Engineer: The target is UPF0178 protein mlr0875: MPAPTIYVDADACPVKAEVEKVAERLGVVVTYVSNGGLRPSRDPMIRNVVVSKGADAADDWIVENAKSNDVVVTADIPLAARAVALGAHVLGPTGRPFTPETIGMAVAMRDLKQHLRETGESKGYNASFAPQDRSRFLGELDRILRRALKSATPG

The starting nanobody, numbered sequentially along its chain, is: QVQLVESGGGMVQPGGSLRLSCAASGFTLGYTFYSWVRRAPGKGPEWVSSINSPGDGTLYADSVKGRFTISRDNAKNTLYLQMNSLKPEDTALYYCAKINVSERKVRSDWGQGTQVTVSS

Co-folded model of the target and the binder:
């Protein structure tokens, strides 16, 4: 079984440098998925995938291509939930993981925000990004990737 | 077709107790998760507690841990929230939700809410 791949929902991802740092250290491929605007990388371990401008185009692409034990980096709750169901390891840019145990909480909060928008004004529930989140994200991504590598066939 | 009906809300003095019920129905797809979420006047929504479908995994927000207990009666398909040592800050509209998550879709269903008011 090949090593895990990191998929990044790259629209508005504040931690690309952090992803690349950990991925280079651990020898893991990174695939950025966006609706455009990313410059090509000369690094063969960094791939860029451009999808159409559909509400779910990046989400659908990631779920169709990621496998169990891969890593998905996203702040998008619907994508995070689908990736958890796929068996992927899911990490938000703030360094908080989404797990089978906690994903229902995240979905419920997002859906209640949708209801509040229909009856009054409210923004979606998302943790805001702070500078200290970079360090937590680095640590959590490293931990998750090392566990995923142990689950893959030893090389 | 998933339907959720909350009950058991009302007015209570600080330190009192209430038991909320949520009759829930519908199919299970992928991961299934049941939650209580509340919204206080003038504030955003707050997750309160969750339980998985088998009933052996529970989670609580720090603000309610030790005071609230989530449970589920699988035979009656009913979710409960026992609320003890109630405080004025627990005043909110409480919603129950059923969350089904699969690789293909995310579906949440929730009720109309039941009002809990804690005041002197």
């Amino acid at each position: 079984m090949p090593a895990p791949t990191i998929y990044v929902d790259a629209d508005a991802c504040p931690v690309k440098a952090e992803v690349e740092k950990v991925a280079e250290r651990l020898g893991v491929v990174v695939t950025y998925v966006s609706n455009g605007g990313l410059r090509p990388s000369r690094d063969p371990m960094i791939r860029n995938v451009v999808v159409s401008k559909g509400a779910d185009a990046a989400d659908d692409w990631i779920v169709e291509n990621a496998k169990s034990n891969d890593v998905v980096v996203t702040a998008d709750i619907p994508l995070a939930a689908r990736a958890v169901a796929l068996g992927a390891h899911v990490l938000g840019p703030t360094g908080r993981p989404f797990t089978p145990e906690t994903i229902g909480m995240a979905v419920a909060m997002r859906d209640l925000k949708q209801h509040l928008r229909e009856t009054g004004e409210s923004k979606g529930y998302n943790a805001s990004f702070a500078p200290q989140d970079r360090s937590r994200f680095l640590g959590e991504l490293d931990r998750i990737l090392r566990r995923a590598l142990k689950s893959a066939t030893p090389g | 077709q998933v339907q959720l009906v909350e009950s058991g809300g009302g007015m209570v003095q600080p330190g009192g107790s209430l038991r909320l019920s949520c009759a829930a129905s519908g199919f299970t797809l992928g991961y299934t998760f049941y939650s209580w979420v509340r919204r206080a006047p003038g504030k955003g929504p707050e997750w309160v507690s969750s339980i998985n479908s088998p009933g052996d995994g529970t989670l609580y927000a720090d603000s309610v841990k030790g005071r609230f207990t989530i449970s589920r009666d699988n035979a009656k398909n009913t979710l409960y929230l026992q609320m003890n040592s109630l405080k004025p800050e627990d005043t909110a509209l409480y919603y129950c939700a059923k969350i089904n998550v699969s690789e293909r879709k995310v579906r949440s269903d929730w009720g109309q809410g039941t009002q809990v008011t804690v005041s002197s």

Analyst: Every structure and binding outcome here comes from computation rather than experiment.

Engineer: I'm considering ordering I99S/E103Y/V106L, all in CDR3. Does it bind better or worse than the starting design, our reference?

Analyst: Worse; predicted binding drops. In the reference, I99 rests on the target's G104, V107 and A108, and V106 on its P78, A81 and V107. Serine may give up nonpolar packing, but the variant has no reliable pose to show which mutation matters.

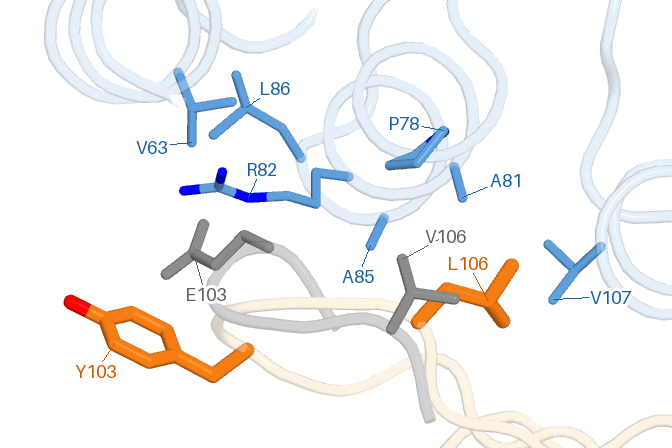
V106L and E103Y overlaid on the earlier pose near target P78, R82 and L86, with old side chains gray, new ones orange and target residues blue. Each close-up shows one of several predicted models, with close polar atoms joined by dashes; only those that persist from model to model count as bonds in the text.

Engineer: Does F33L/S50V/E103F, one mutation per CDR, weaken or strengthen the grip?

Analyst: It is predicted to weaken it. Binder F33 originally covers target G104, S50 grazes target M105, and E103 meets target R82 and L86. The variant cannot be placed confidently, so the cause is unclear.

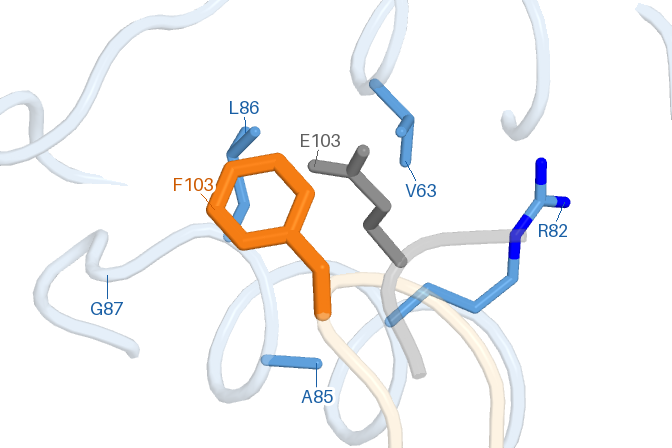
E103F overlaid on the earlier pose near target R82, A85 and L86.

Engineer: Is V101I in CDR3 expected to enhance or reduce affinity?

Analyst: To enhance it greatly, and this becomes the reference. Isoleucine keeps valine's contact with target A81 and also reaches target I103. Its extra carbon probably fills nonpolar space between two helices, outweighing binder I99's lost contact with target G104.

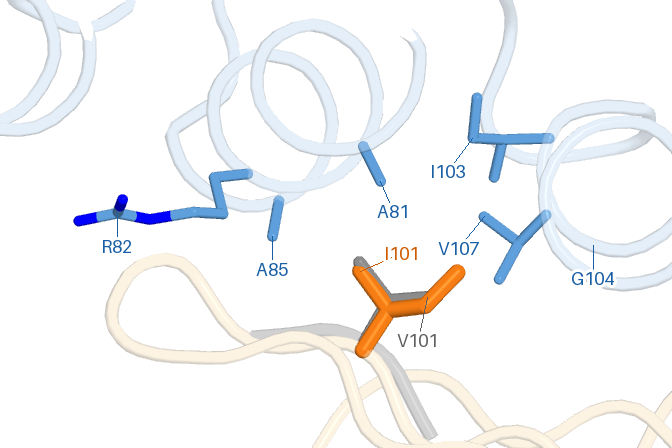
V101I beside target A81, I103 and V107.

Engineer: Does the nanobody bind better with S102R, next door?

Analyst: No, it is predicted to be far worse. Serine only brushes target R82 and A85. Arginine might crowd that helix or repel R82, though no dependable pose supports either idea.

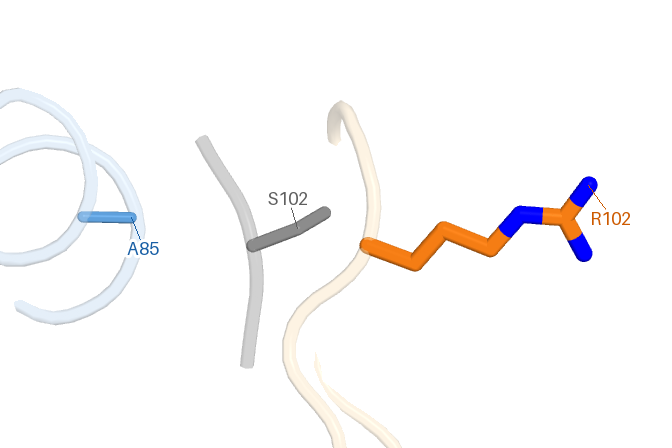
S102R beside target A85.

Engineer: Summarise the consequence of L59F/V106T, in CDR2 and CDR3.

Analyst: Sharply reduced binding is predicted. Binder residue 59 trades contact with target T102 for E101. Valine 106 sits against target P78 and V107, whereas threonine only skims P78 and A81. A hydroxyl may suit that nonpolar patch poorly, but either mutation could be responsible.

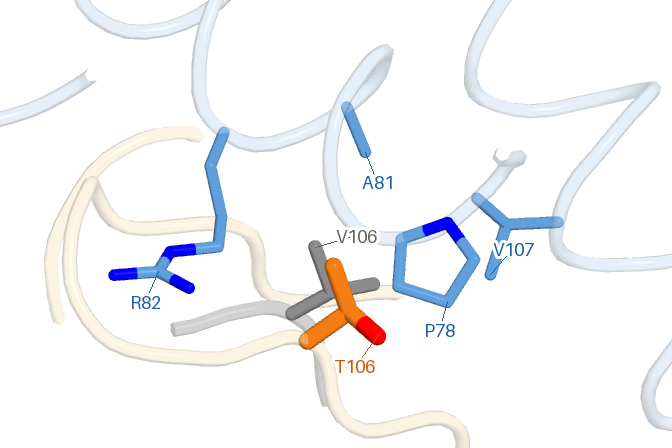
V106T beside target P78, A81 and V107.

Engineer: If we make F33M/L59E, do we lose affinity?

Analyst: Yes, predicted affinity falls steeply. Binder F33 now lies against target I103 and G104, and methionine keeps only G104. Glutamate loses leucine's hold on target T102 and sits near the target's like-charged E101. Both changes plausibly hurt, although binder I99 regains target G104.

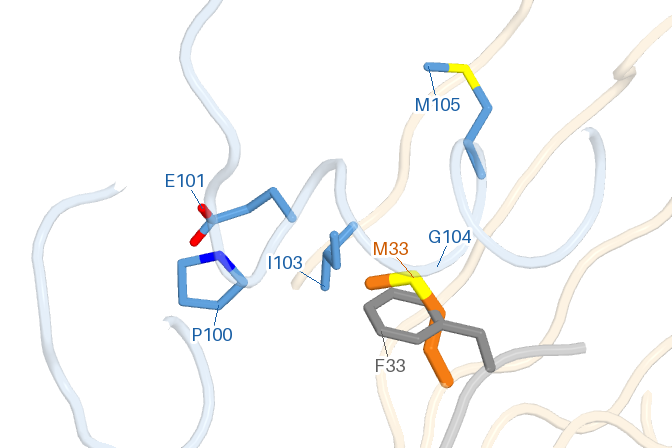
F33M beside target P100, I103 and G104.

Engineer: Would Y31L/F33Y/E103I, in CDR1 and CDR3, be a better or worse one to order?

Analyst: Better; predicted binding improves, and it becomes the reference. L31 retains contact with target V84 and A85. Y33 keeps phenylalanine's contacts, adds packing against target P100 and hydrogen-bonds to its backbone. Binder I103 preserves the backbone hydrogen bond to target R82 and covers A85 as well as L86. Framework R39 also gains a salt bridge to target E121. The added bonds and nonpolar coverage may all help, but no single mutation can take the credit.

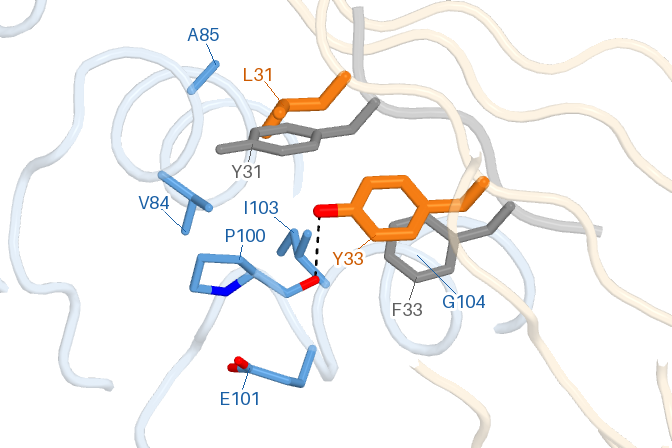
F33Y and Y31L beside target V84, A85 and P100.

Engineer: Does S35R in CDR1 loosen or tighten the grip?

Analyst: It loosens the modelled grip severely. Serine lightly touches target G104 and A108. There is probably too little room for a long, charged side chain against that helix, though the variant's pose is uncertain.

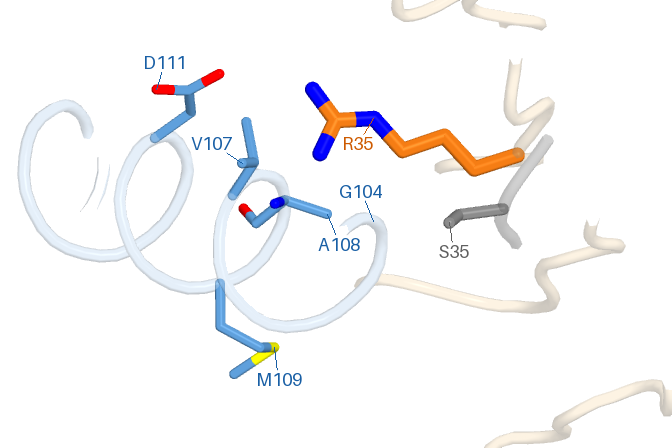
S35R beside target G104, A108 and D111.

Engineer: Should L31F/I101K/R104W enhance or reduce affinity?

Analyst: A large reduction is expected, with no trustworthy pose. Lysine puts a charge where binder I101 meets the target's nonpolar A81 and I103. That is a plausible cause, but the two new aromatic side chains could contribute.

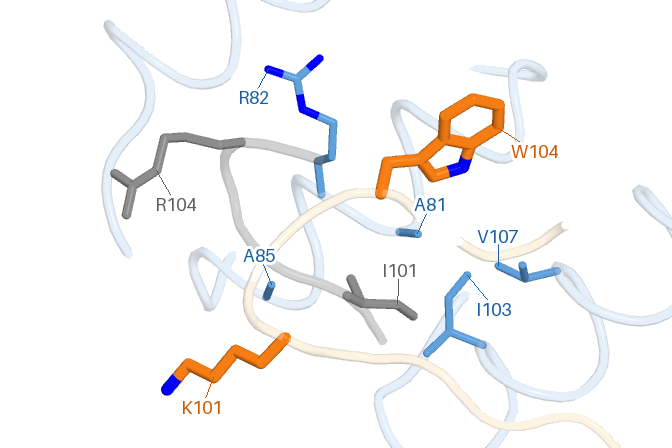
I101K and R104W overlaid on the earlier pose near target A81, R82 and I103.

Engineer: Is binding better with L31K/Y33V/L59T?

Analyst: No, the prediction is worse. Lysine loses target V84 and A85. Valine keeps only target G104, giving up tyrosine's hydrogen bond, and threonine lets go of target T102. Framework P45 picks up target K113, apparently too little to compensate.

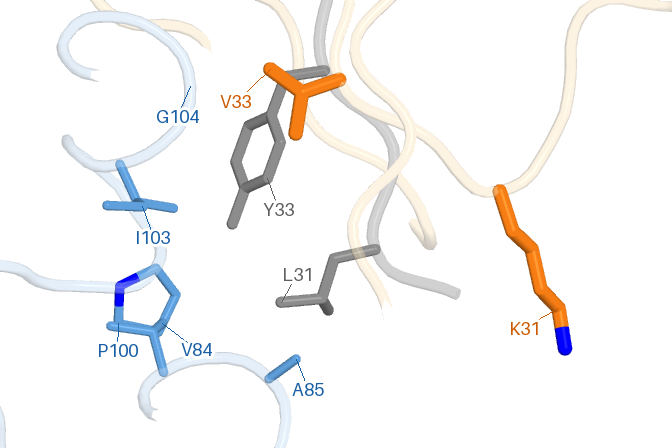
Y33V and L31K beside target V84, A85, P100 and G104.

Engineer: What is the binding consequence of I103V in CDR3?

Analyst: Essentially unaltered binding is predicted, so the reference stays. Valine keeps the backbone bond to target R82 and the packing on A85 and L86. It adds target V63, while binder L31 loses target V84. A smaller nonpolar side chain seems sufficient here.

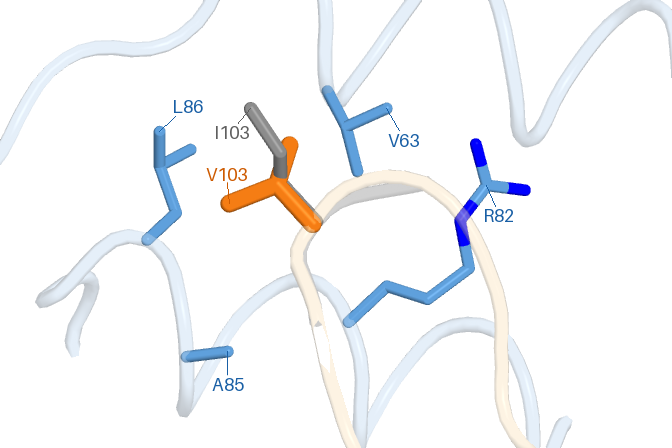
I103V beside target V63, R82, A85 and L86.

Engineer: Do we lose affinity with I103L?

Analyst: No, predicted affinity is kept, with no change of reference. Leucine preserves isoleucine's contacts and also reaches target V63. As with valine, that extra contact brings no evident benefit.

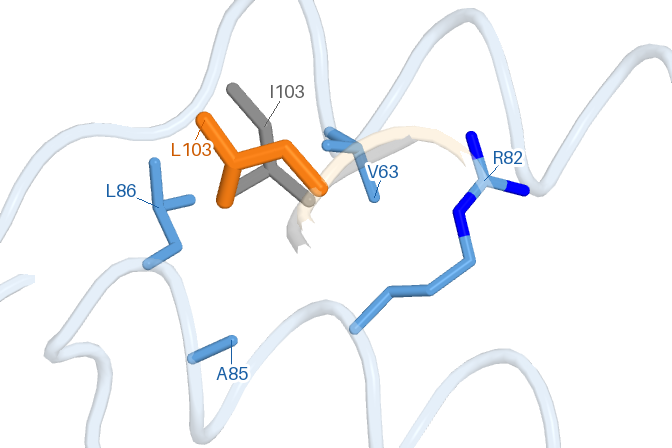
I103L beside target V63, R82, A85 and L86.

Engineer: If I order S35P/S102E, should I expect better or worse binding?

Analyst: Neither; it is predicted to be about the same, and the reference stands. Proline settles against target A108, while glutamate, like serine, only grazes target R82 and A85. Binder I103 gains target V63, and binder V106 loses target P78. These small shifts may cancel.

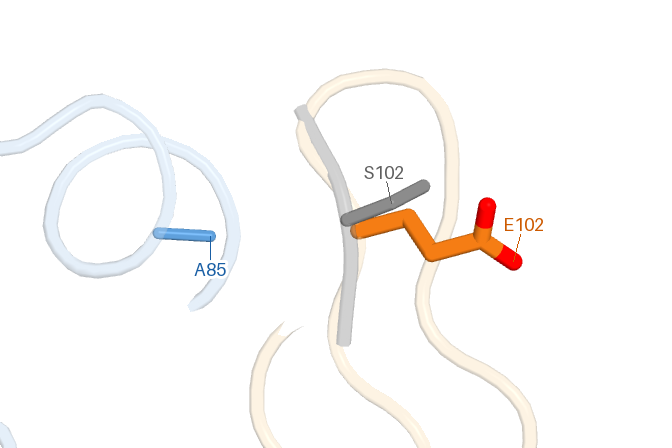
S102E beside target A85.

Engineer: Does S102T/S108T in CDR3 weaken or strengthen the hold?

Analyst: It strengthens the predicted hold and becomes the reference. T102 remains marginal against target R82 and A85. T108 keeps serine's hydrogen bond to target D111 and adds packing there, while binder I99 recovers target G104. The extra methyl at 108 may make a snugger fit, though its effect is not isolated.

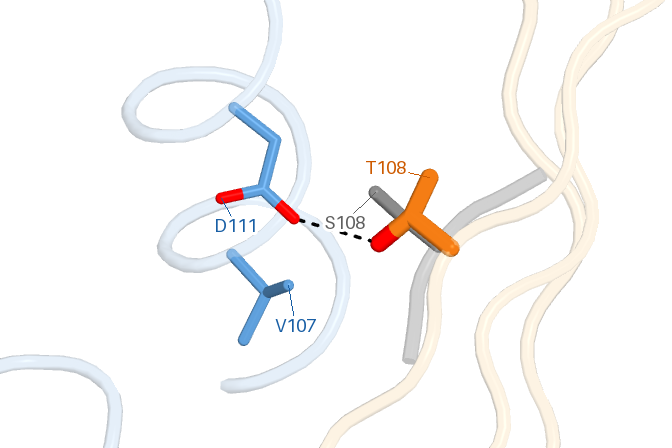
S108T beside target V107 and D111.

Engineer: Is I99F/R104F, in the same loop, likely to enhance or reduce affinity?

Analyst: It is expected to reduce it greatly. F99 keeps target V107 and A108 but loses G104. F104 makes a backbone hydrogen bond to target R82, which arginine only brushed. The ring at 99 may fit the helix poorly, but the contacts hardly explain so large a drop.

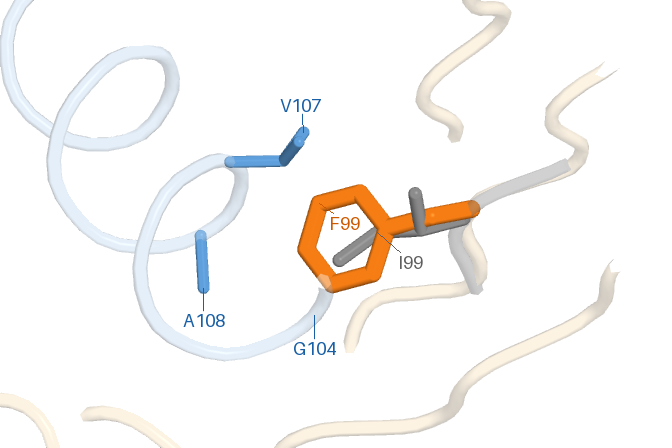
I99F beside target G104, V107 and A108.

Engineer: Does Y33H/G57S/K105G, spanning all three CDRs, bind better?

Analyst: No, computed binding is far worse. Histidine retains the hydrogen bond to target P100 but loses packing on target P100 and I103, and binder V106 loses target P78. S57 gains target E101, while G105 stays peripheral. Lost packing may matter, as may glycine making CDR3 more flexible.

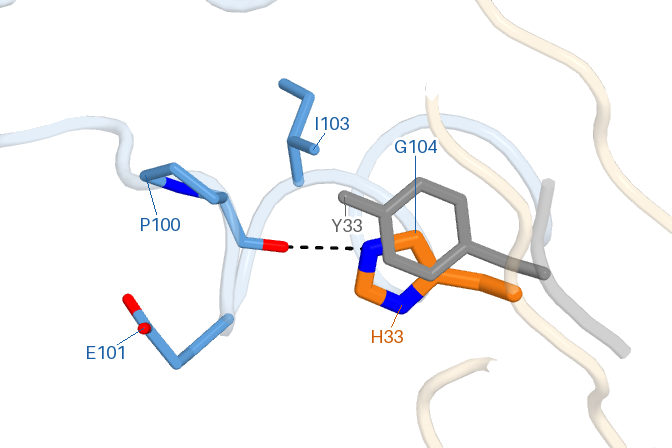
Y33H beside target P100, I103 and G104.

Engineer: Sum up the effect of I99T/I103L/R104K.

Analyst: Reduced binding is predicted. Threonine keeps target V107 but loses G104 and A108, although binder V106 gains target A81. K104, like arginine, scarcely meets target R82. Since I103L alone was neutral earlier, the smaller, more polar residue at 99 is the likeliest cause.

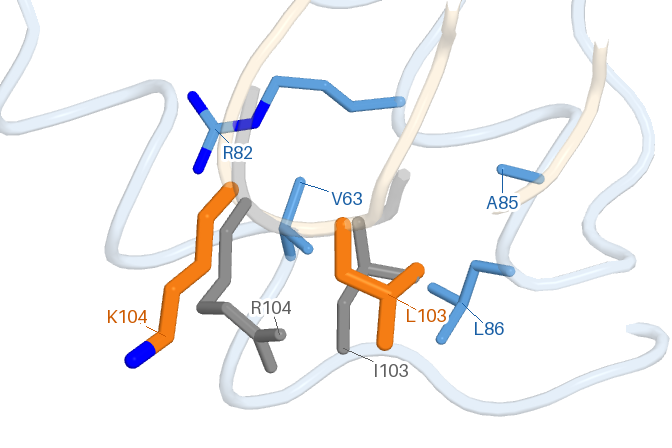
I103L and R104K beside target V63, R82 and L86.

Engineer: Would I101E/I103E/R104D cost us affinity?

Analyst: Yes, predicted affinity falls sharply. Charges replace the isoleucines that cover target A81, I103, A85 and L86. Burying carboxylates there is probably costly, even near target R82, but there is no reliable pose to confirm it.

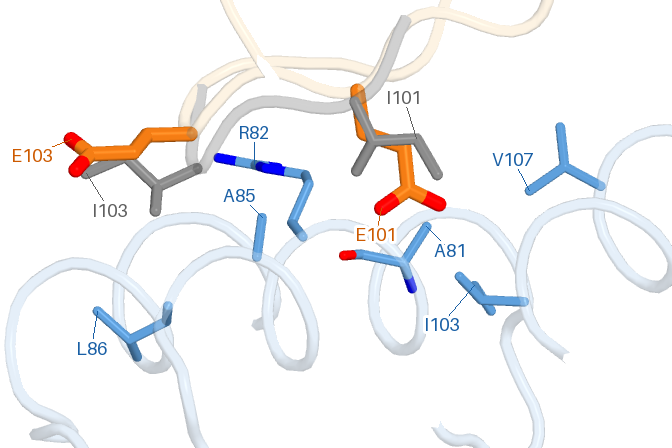
I101E and I103E overlaid on the earlier pose near target A81, R82, L86 and I103.

Engineer: Which design is best overall?

Analyst: The one carrying Y31L/F33Y/V101I/S102T/E103I/S108T, predicted to bind far better than the start, with a confidently modelled interface: QVQLVESGGGMVQPGGSLRLSCAASGFTLGLTYYSWVRRAPGKGPEWVSSINSPGDGTLYADSVKGRFTISRDNAKNTLYLQMNSLKPEDTALYYCAKINITIRKVRTDWGQGTQVTVSS

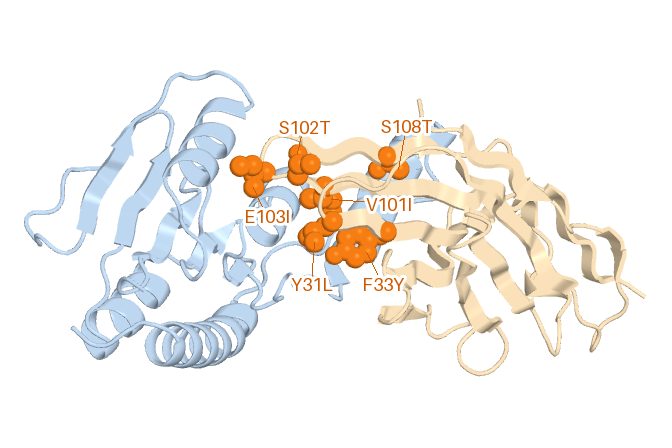
The final complex, with the target pale blue, the binder pale orange and side chains that differ from the start as orange spheres.

Engineer: What does this target want from a binder?

Analyst: The predictions favor medium-sized aliphatic side chains in CDR3 against the target's helices. The clearest case is isoleucine at binder 101, bridging target A81 and I103. Binder 103 accepts isoleucine, leucine or valine, with its backbone bonded to target R82.

Evidence from combined mutations also favors binder I99 and V106 around target V107, and leucines at binder 31 and 59. Polar groups seem best where they pair a hydrogen bond with packing, as Y33 does at target P100 and T108 at target D111. The unmutated framework residues V37, R39, P45, W47, Y95 and W110 cover the target from M105 to E118.

The predictions argue against arginine at binder 35 or 102. Less directly, they disfavor charge at 101, an aromatic or small polar residue at 99, and smaller replacements for the ring at 33.